# Supplementary Note: A Nanobody Interface on the N-terminal Domain of an ATPase Alpha/Beta Subunit

An arginine close to the start of the target chain is the most distinctive feature of this site: a positive charge beside a strand surface rich in leucine and isoleucine. The target is the N-terminal domain of an F1/V1/A1-type ATPase alpha/beta subunit from an Armatimonadota bacterium. The binder is a nanobody.

Target sequence: MVVGKIWRISGPLVIAENMKGAQVYEVVEVGDEALIGEIIGLEGDRAIIQVYEDTGGLTVGEKVVGTGKPLLPY

Starting nanobody sequence: QVQLQESGGGLVQAGGSLRLSCAASGTIYRIDIMGWYRQAPGKEREFVATILSGGYTFYADSVKGRFTISRDNAKNTVYLQMNSLKPEDTAVYYCAVMNVLGESIFDFEFYWGQGTQVTVSS

This is the structural model for those sequences.
């Protein structure tokens, strides 16, 4: 289980660091509220995540928890 | 800077259809993500649909089967076809765009449109 932290927030996009082992299209829980998001890109130990809920309550440094599963089964 | 021009909103009877458009212009390097969000009065902005440059799409459960997102990469334009509209679809719809500024996808700016009103009467 990957556990990273929010490094940058830009609209619905969240960059998380410490995400080594995560996969593209993996569902993640973002922040202390566990908002649902999806990894859309990876570079080194960083992931760029599209969050599907309002990010207005998030702050840098909150946790990001990988689920190891894609949002849509196929 | 990127400018977003939304169009296609309006008043429609329940069961009707609307098609929203959003064209991105200005200083564009590469637009990777285009999508639609909406906000009803007194509610938080909620995700509607997203489409990546490679054609991958994802929809909120509340709109699956009724809404279809598409894009024209040559025109940097995203569309939302909204069918079988319900009163609960009434909201301001916001276009959203991720403009990647360089070689790394992590070098980006994110832009919101000013919104277009969709009103579905019962």
């Amino acid at each position: 289980m990957v556990v990273g932290k929010i490094w940058r927030i830009s609209g619905p996009l969240v960059i998380a660091e410490n995400m080594k082992g995560a996969q593209v299209y993996e569902v993640v829980e973002v922040g202390d509220e566990a908002l649902i998001g999806e990894i859309i890109g990876l570079e080194g130990d960083r992931a760029i995540i599209q969050v599907y809920e309002d990010t207005g309550g998030l702050t840098v440094g909150e946790k990001v928890v990988g689920t190891g599963k894609p949002l849509l089964p196929y | 800077q990127v400018q977003l021009q939304e169009s296609g909103g309006g008043l429609v009877q329940a069961g009707g259809s609307l098609r929203l458009s959003c064209a991105a212009s200005g200083t564009i390097y590469r637009i990777d993500i285009m999508g639609w969000y909406r906000q009803a009065p007194g509610k938080e902005r909620e995700f509607v649909a997203t489409i990546l440059s490679g054609g991958y799409t994802f929809y909120a459960d509340s709109v699956k089967g009724r809404f279809t997102i598409s894009r024209d990469n040559a025109k940097n334009t995203v569309y939302l076809q909204m069918n079988s509209l319900k009163p609960e679809d009434t909201a301001v719809y916001y276009c959203a765009v991720m403009n990647v500024l360089g070689e790394s996808i992590f070098d980006f700016e994110f832009y919101w449109g000013q919104g277009t009103q969709v009103t579905v009467s019962s």

Numbering is sequential along each chain, not an antibody scheme. Every structure here, and every gain, loss or tie, is a computational estimate rather than a measurement; whether any design binds is unknown.

## The starting interface

The arginine is target Arg8. In the starting model, the backbone of binder Phe108 (CDR3) hydrogen-bonded to it, while the Phe108 ring lay against target Ser10, Leu13, Ile15 and Ile48. Binder Phe106 covered target Ile15, Leu42, Glu43, Arg46, Ala47 and Ile48, and binder Phe110 met Gly11, Pro12 and Leu13. From CDR2, binder Tyr56 touched target Tyr25, and Phe58 reached Tyr52, Leu71 and Leu72. Binder Ile33 (CDR1) rested on target Ile40.

## CDR2 and the CDR3 aromatics

The first variant paired Y56F in CDR2 with F106I in CDR3. It underperformed the running best, here the starting design, in silico. Tyr56 had contacted target Tyr25, and Phe106 had covered the Ile15–Ile48 cluster. The variant had no dependable modelled pose, so its new contacts cannot be read, nor can the loss be assigned to either replacement.

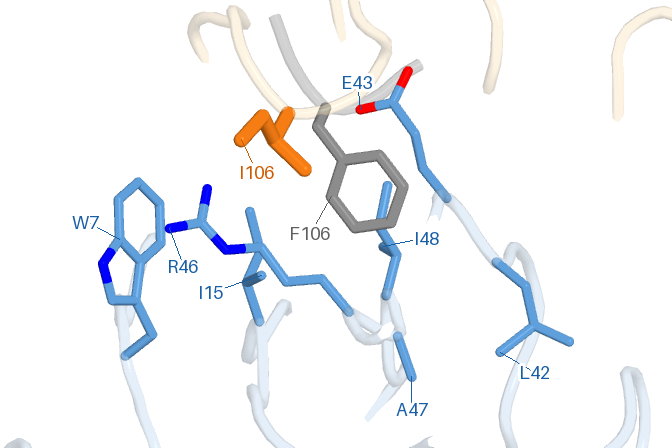
F106I, with the old side chain in gray, the new one in orange and target residues, including Ile15, Glu43, Arg46 and Ile48, in blue. Each close-up shows one of several predicted models, with close polar atoms joined by dashes; the description keeps to bonds found in a majority of the models.

F58L (CDR2) and I105D (CDR3) were then combined, and the pair came out behind in the prediction. Phe58 had rested on target Tyr52, Leu71 and Leu72, and Ile105 on Ile48. The placement was again unreliable. Aspartate puts a charge where a greasy side chain had met isoleucine, a probable but unisolated part of the cost.

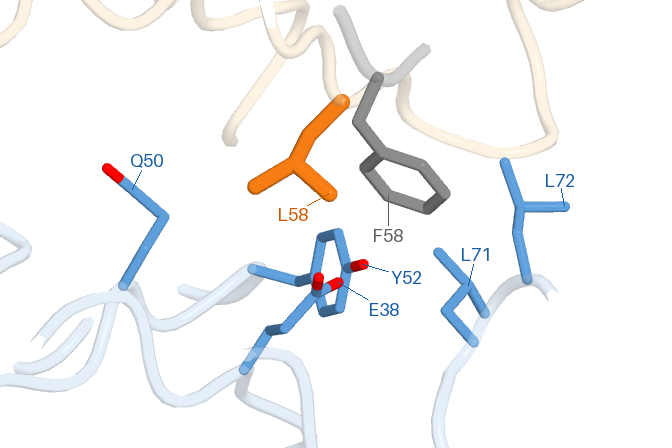
F58L beside target Glu38, Gln50, Tyr52, Leu71 and Leu72.

The next variant, F106V + F108Y, changed two CDR3 aromatics. It underperformed in silico by a wide margin. Both rings had sat over the Ile15 and Ile48 surface, and no trustworthy pose replaced them. Valine is probably too short to span the area Phe106 covered, while tyrosine brings a polar hydroxyl to a largely hydrophobic spot; the two effects were not separated.

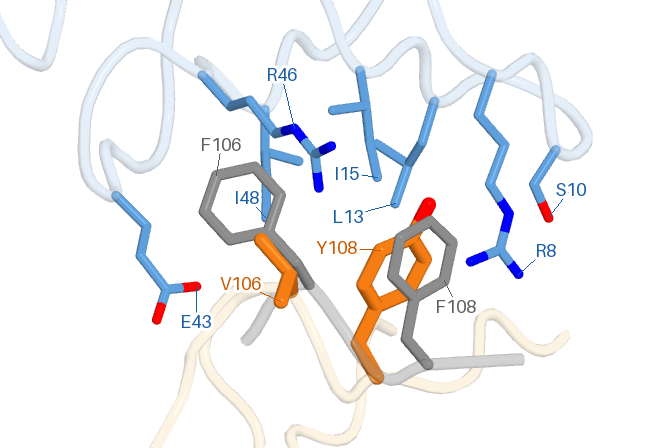
F106V and F108Y near target Arg8, Ser10, Leu13, Ile15, Glu43, Arg46 and Ile48.

## CDR1 and the CDR3 cluster

I33N in CDR1 was joined to F106L in CDR3. This variant roughly matched the running best in silico and was not carried forward. Asn33 exchanged the contact with target Ile40 for a hydrogen bond to Gln50, but binder Thr50 lost its own contacts with Gln50. Leu106 kept Ile15, Glu43, Arg46 and Ile48, and its backbone hydrogen-bonded to Arg8. Gains and losses appear to have balanced.

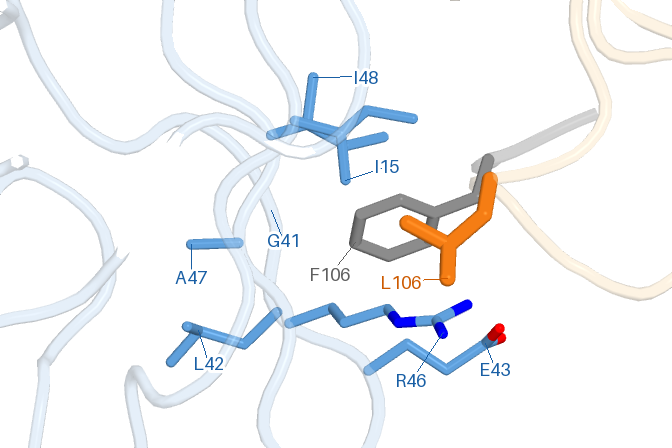
F106L over target Ile15, Gly41, Leu42, Glu43, Arg46, Ala47 and Ile48.

M98I + S104K, both in CDR3, came out far behind in the prediction. Met98 had covered target Leu13 and Ile48, and Ser104 had hydrogen-bonded to Glu43. Lysine's positive charge might have been expected to suit Glu43, yet the model gave no firm pose. The contacts therefore do not show which replacement did the damage.

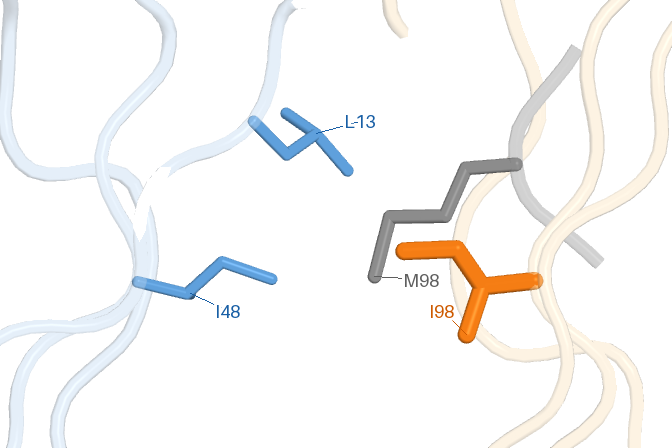
M98I beside target Leu13 and Ile48.

F106V was next paired with F110N, also in CDR3. The variant underperformed in silico, and heavily. Phe110 had lain against target Gly11, Pro12 and Leu13, and the new complex had no settled pose. Valine's short reach and asparagine's polarity beside proline and leucine both plausibly hurt, in unknown proportions.

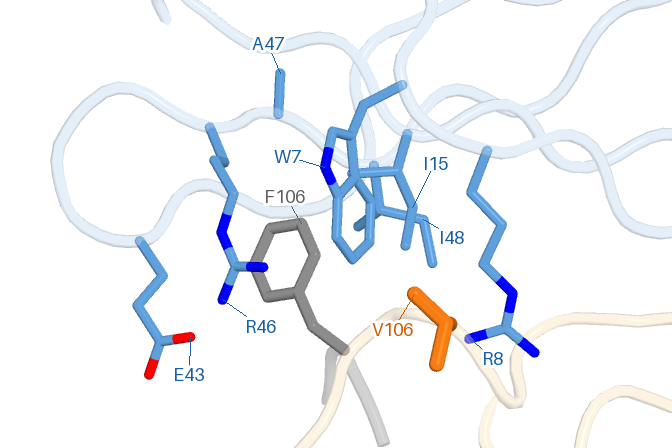
F106V laid onto the earlier design's pose, near target Trp7, Arg8, Ile15, Glu43, Arg46, Ala47 and Ile48.

## The CDR2 turn and position 108

G54N was a single replacement in CDR2. It was level with the running best in the prediction, so the starting design stayed in place. Gly54 had made no steady contact, and Asn54 only grazed target Tyr25. Meanwhile binder Phe58 lost Leu71 and Leu72. So small a gain in contact fits a neutral result.

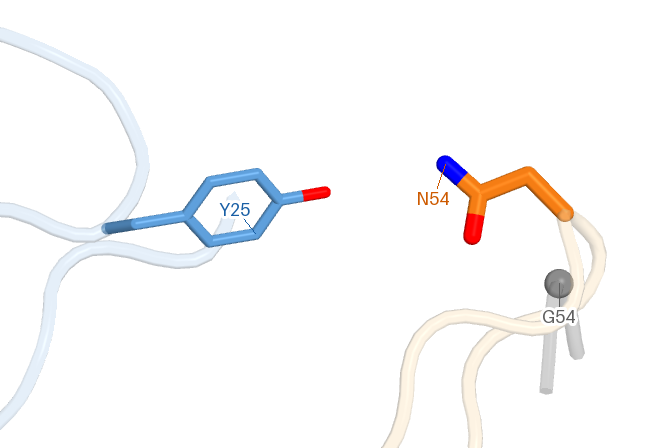
G54N beside target Tyr25.

L52P (CDR2) and F108I (CDR3) came together in the following variant, which came out far behind in the prediction. Leu52 had made only light contact with target Ile40, whereas Phe108 had been central to the CDR3 contact. No reliable pose emerged. Isoleucine is smaller than phenylalanine and lacks its ring, which may have left the Leu13–Ile48 surface less covered, but the proline could equally be to blame.

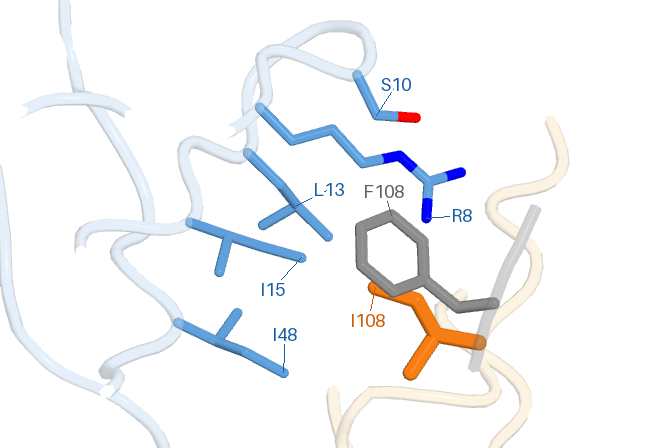
F108I near target Arg8, Ser10, Leu13, Ile15 and Ile48.

## Position 33 and its CDR2 neighbor

I33L was made alone in CDR1. It outperformed the running best in silico and replaced it. Ile33 had rested on target Ile40; Leu33 made lighter contacts with Leu13, Ile40 and Gln50. Around it, the Tyr37 side chain moved its hydrogen bond from Gln50 to the backbone of Val51, and Phe47 gained contact with Gln50 and a backbone–backbone hydrogen bond with Tyr52. Phe58 gave up Tyr52 and Leu71. The credit belongs to I33L, though its own contacts do not plainly explain the gain.

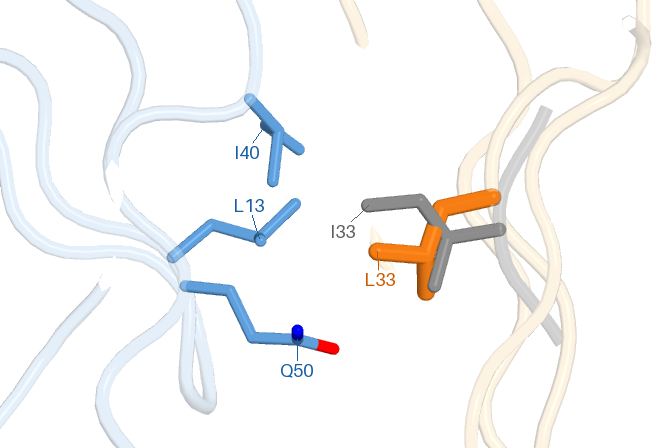
I33L beside target Leu13, Ile40 and Gln50.

L33I, a return to isoleucine, was combined with F58N. The pair came out behind in the prediction. Ile33 regained its contact with target Ile40, but the new Tyr37 and Phe47 interactions disappeared. Phe58, which in the running best lay on Tyr25, Glu38 and Ile40, became an asparagine that contacted and hydrogen-bonded to Tyr52. Undoing a replacement that had helped by itself probably accounts for some of the loss.

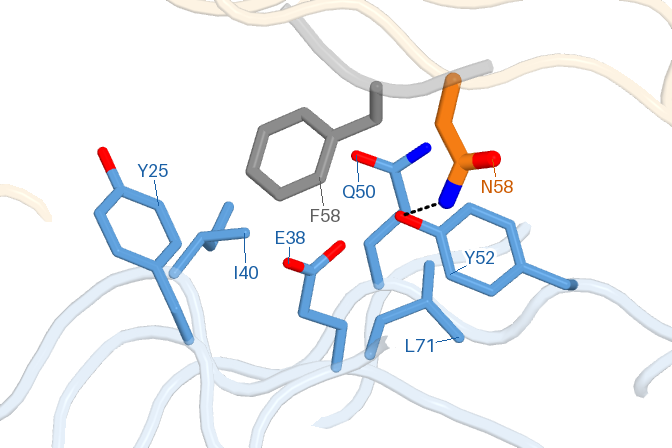
F58N near target Tyr25, Glu38, Ile40, Gln50, Tyr52 and Leu71.

## Positions 56, 58 and 110

F58A (CDR2) and F110L (CDR3) were made together on the I33L design. The variant outperformed it in silico and became the running best. Ala58 touched only target Tyr52, and Leu110 kept Pro12 while giving up Ser10, Gly11 and Leu13. Binder Tyr56, however, gained contact with Glu38 and a hydrogen bond to it. The smaller Ala58 may have made room for that, but neither replacement was tested alone.

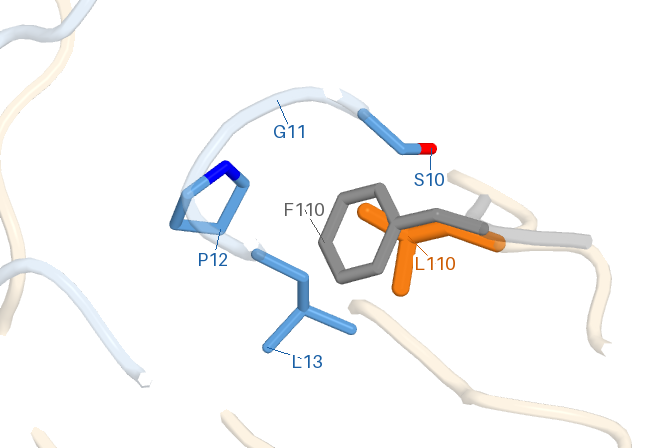
F110L beside target Ser10, Gly11, Pro12 and Leu13.

Y56R was a lone replacement in CDR2. It tied with the running best in the prediction and was not kept. Arg56 still contacted target Tyr25 and exchanged tyrosine's hydrogen bond to Glu38 for a salt bridge. Leu33 gained contact with Gln50, but the backbone hydrogen bond from Phe106 to Arg8 was lost. Opposite charges suit this spot, evidently without improving on tyrosine.

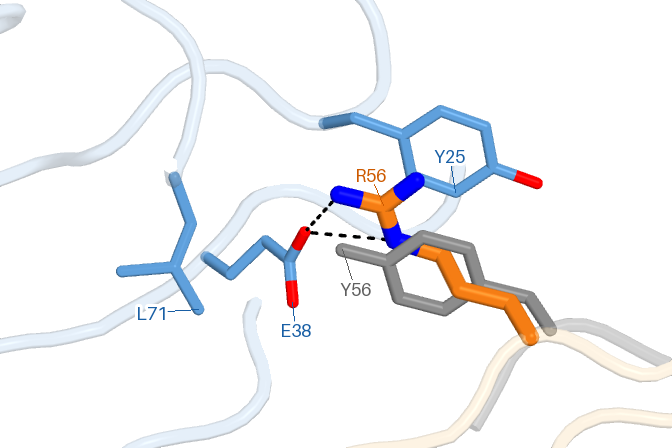
Y56R near target Tyr25, Glu38 and Leu71.

Y56N was then paired with F108W in CDR3. This variant fell far behind in the prediction. Tyr56 had served Tyr25 and Glu38, and Phe108 the Arg8–Ile48 surface; the replacements produced no dependable pose. Tryptophan is larger than phenylalanine and may not fit the same space, though asparagine's share of the loss is unknown.

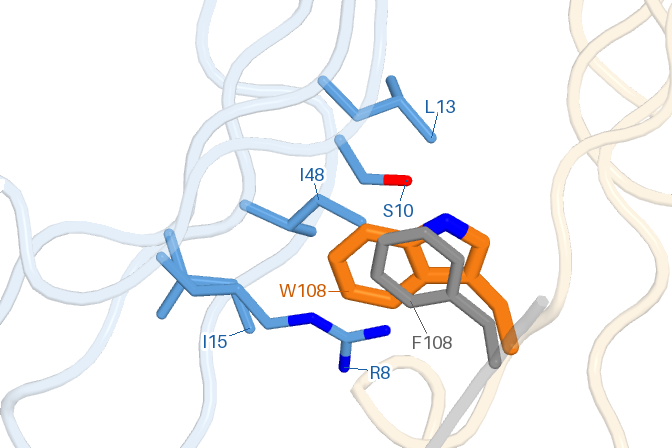
F108W near target Arg8, Ser10, Leu13, Ile15 and Ile48.

## The CDR2 turn and position 106

G54N returned, this time with F106M in CDR3. Together they outperformed the running best in silico and were carried forward. Asn54 now hydrogen-bonded to target Tyr25. Met106 kept every contact Phe106 had made, from Ile15 to Ile48, along with the backbone hydrogen bond to Arg8. The contacts thus show a gain only at position 54, and they cannot settle how the two replacements share the credit.

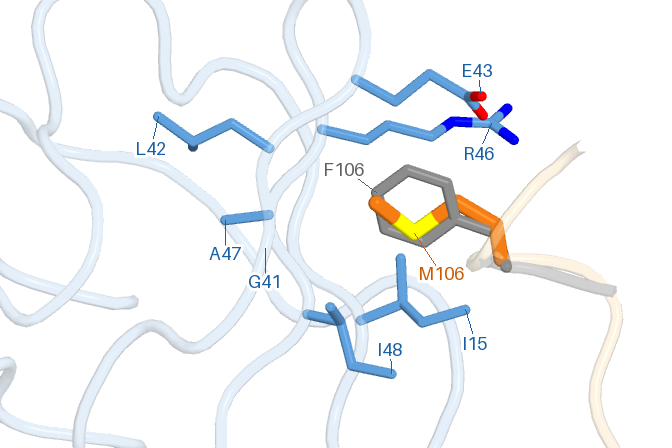
F106M over target Ile15, Gly41, Leu42, Glu43, Arg46, Ala47 and Ile48.

Y56F + A58P changed two nearby CDR2 positions. The variant underperformed in silico by a wide margin. Phe56 stayed against target Tyr25 but, without a hydroxyl, lost the hydrogen bond to Glu38; Pro58 still touched Tyr52. The lost polar contact probably contributed, while proline's rigidity may have added a cost that contacts do not reveal.

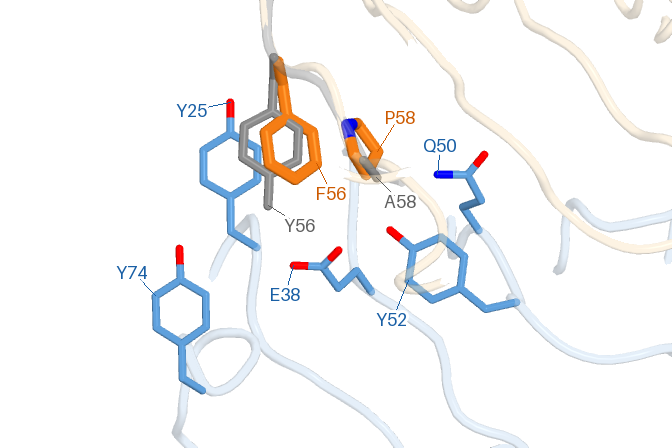
Y56F and A58P near target Tyr25, Glu38, Gln50, Tyr52 and Tyr74.

N54D + Y56E placed two acids in CDR2, and the result came out behind in the prediction. Asp54 kept the hydrogen bond to target Tyr25. Glu56 kept Tyr25 but lost its link to Glu38, and new contacts from Leu33 to Gln50 and Leu52 to Tyr25 did not compensate. Added negative charge near Glu38 is a likely reason.

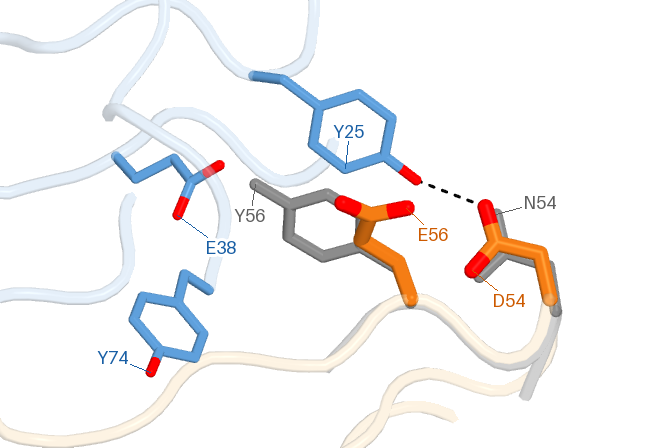
Y56E and N54D near target Tyr25, Glu38 and Tyr74.

## CDR3 and the CDR2 edge

M106F + L110F restored both original CDR3 phenylalanines. The variant underperformed the running best in silico. Phe106 covered the same target residues as Met106 but lost the backbone hydrogen bond to Arg8, while Phe110 regained Ser10, Gly11 and Leu13. Wider contact at position 110 therefore did not bring a better prediction, and the separate effects remain unresolved.

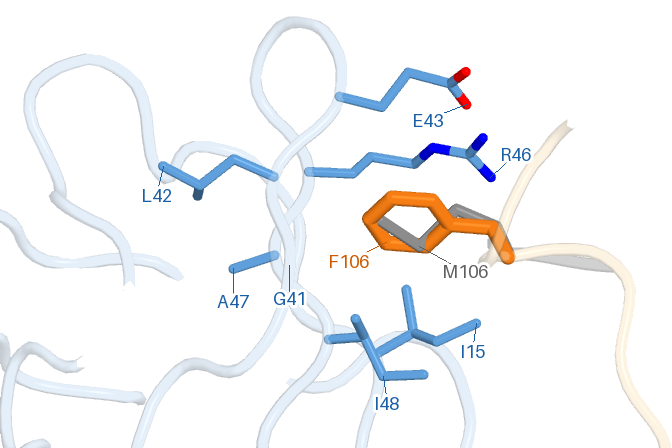
M106F over target Ile15, Gly41, Leu42, Glu43, Arg46, Ala47 and Ile48.

T50E in CDR2 was combined with S104G in CDR3, and the variant came out far behind in the prediction. Glu50 kept its contact and hydrogen bond with target Gln50 but brought its negative charge close to Glu38. Gly104, having no side chain to offer, lost the hydrogen bond to Glu43. Repulsion and the missing bond are both plausible causes.

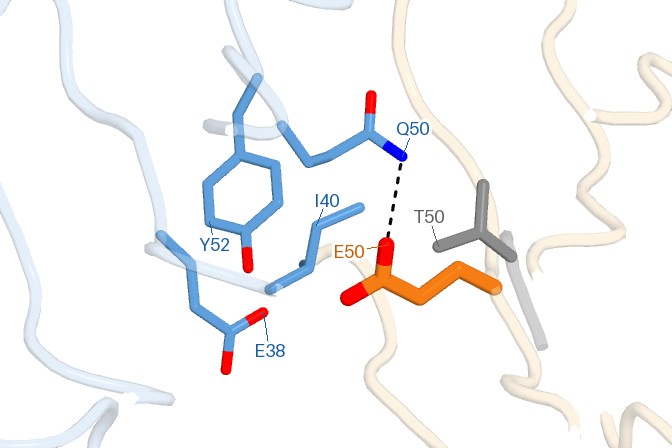
T50E near target Glu38, Ile40, Gln50 and Tyr52.

L52V + Y56N altered two CDR2 side chains. This variant, too, underperformed heavily in silico. Val52 still met target Ile40, and Asn56 retained both Tyr25 and the hydrogen bond to Glu38; Leu33 and Tyr37 even gained contacts. The contacts do not explain the size of the drop.

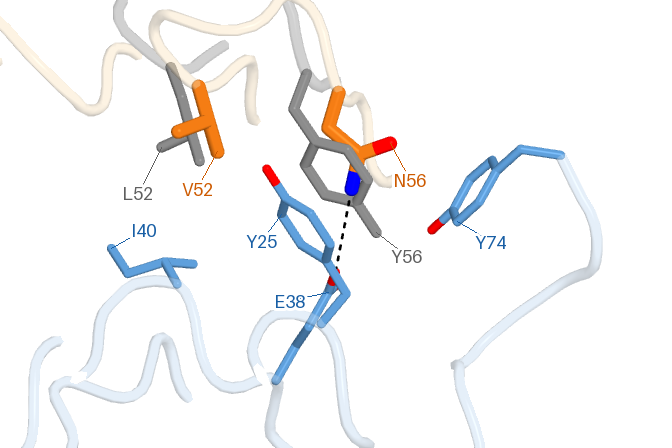
Y56N and L52V near target Tyr25, Glu38, Ile40 and Tyr74.

## The final design

The overall best was the design carrying I33L, G54N, F58A, F106M and F110L, which came out far ahead of the starting design in the prediction, with a confidently modelled interface.

Final nanobody sequence: QVQLQESGGGLVQAGGSLRLSCAASGTIYRIDLMGWYRQAPGKEREFVATILSNGYTAYADSVKGRFTISRDNAKNTVYLQMNSLKPEDTAVYYCAVMNVLGESIMDFELYWGQGTQVTVSS

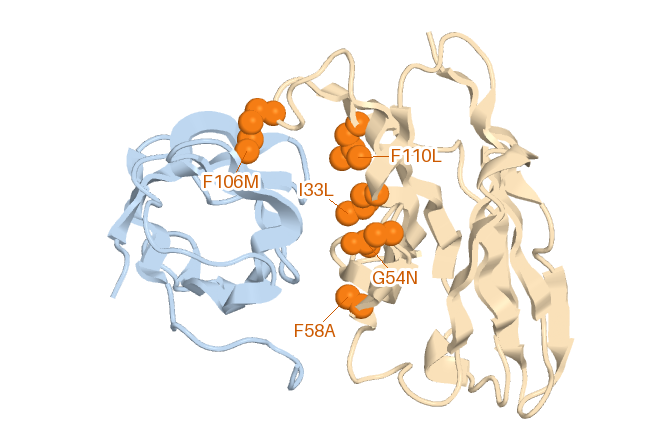
The whole final complex, with the target in pale blue, the binder in pale orange and the side chains that differ from the start as orange spheres.

## What this target wants from a binder

The predictions favor a hydrophobic CDR3 core. At binder position 106, a long side chain that spans target Ile15 to Ile48 is preferred: methionine is in the best design, leucine held level in a pair, and valine and isoleucine appeared only in losing pairs. At position 108, phenylalanine is the safest choice, since tyrosine, isoleucine and tryptophan all came in heavily losing pairs. Leucine suits position 110 against Pro12, in company with Ala58.

In CDR1, leucine at position 33 has the clearest support, having been tested alone. In CDR2, position 56 should contact Tyr25 and offer Glu38 a hydrogen bond or a positive charge: tyrosine is in the best design, and arginine matched it. Asparagine at position 54 was neutral alone and part of a gain with F106M. Alanine at position 58 is favored, with its credit shared.

Thr50, Leu52, Met98, Ser104 and Ile105 are best kept, though each was changed only within losing pairs. The predictions also advise against acids near Glu38, a charge facing Ile48, and, more tentatively, proline in CDR2. Binder Glu44 still sits close to target Asp54, an unfavorable pairing that was never tested.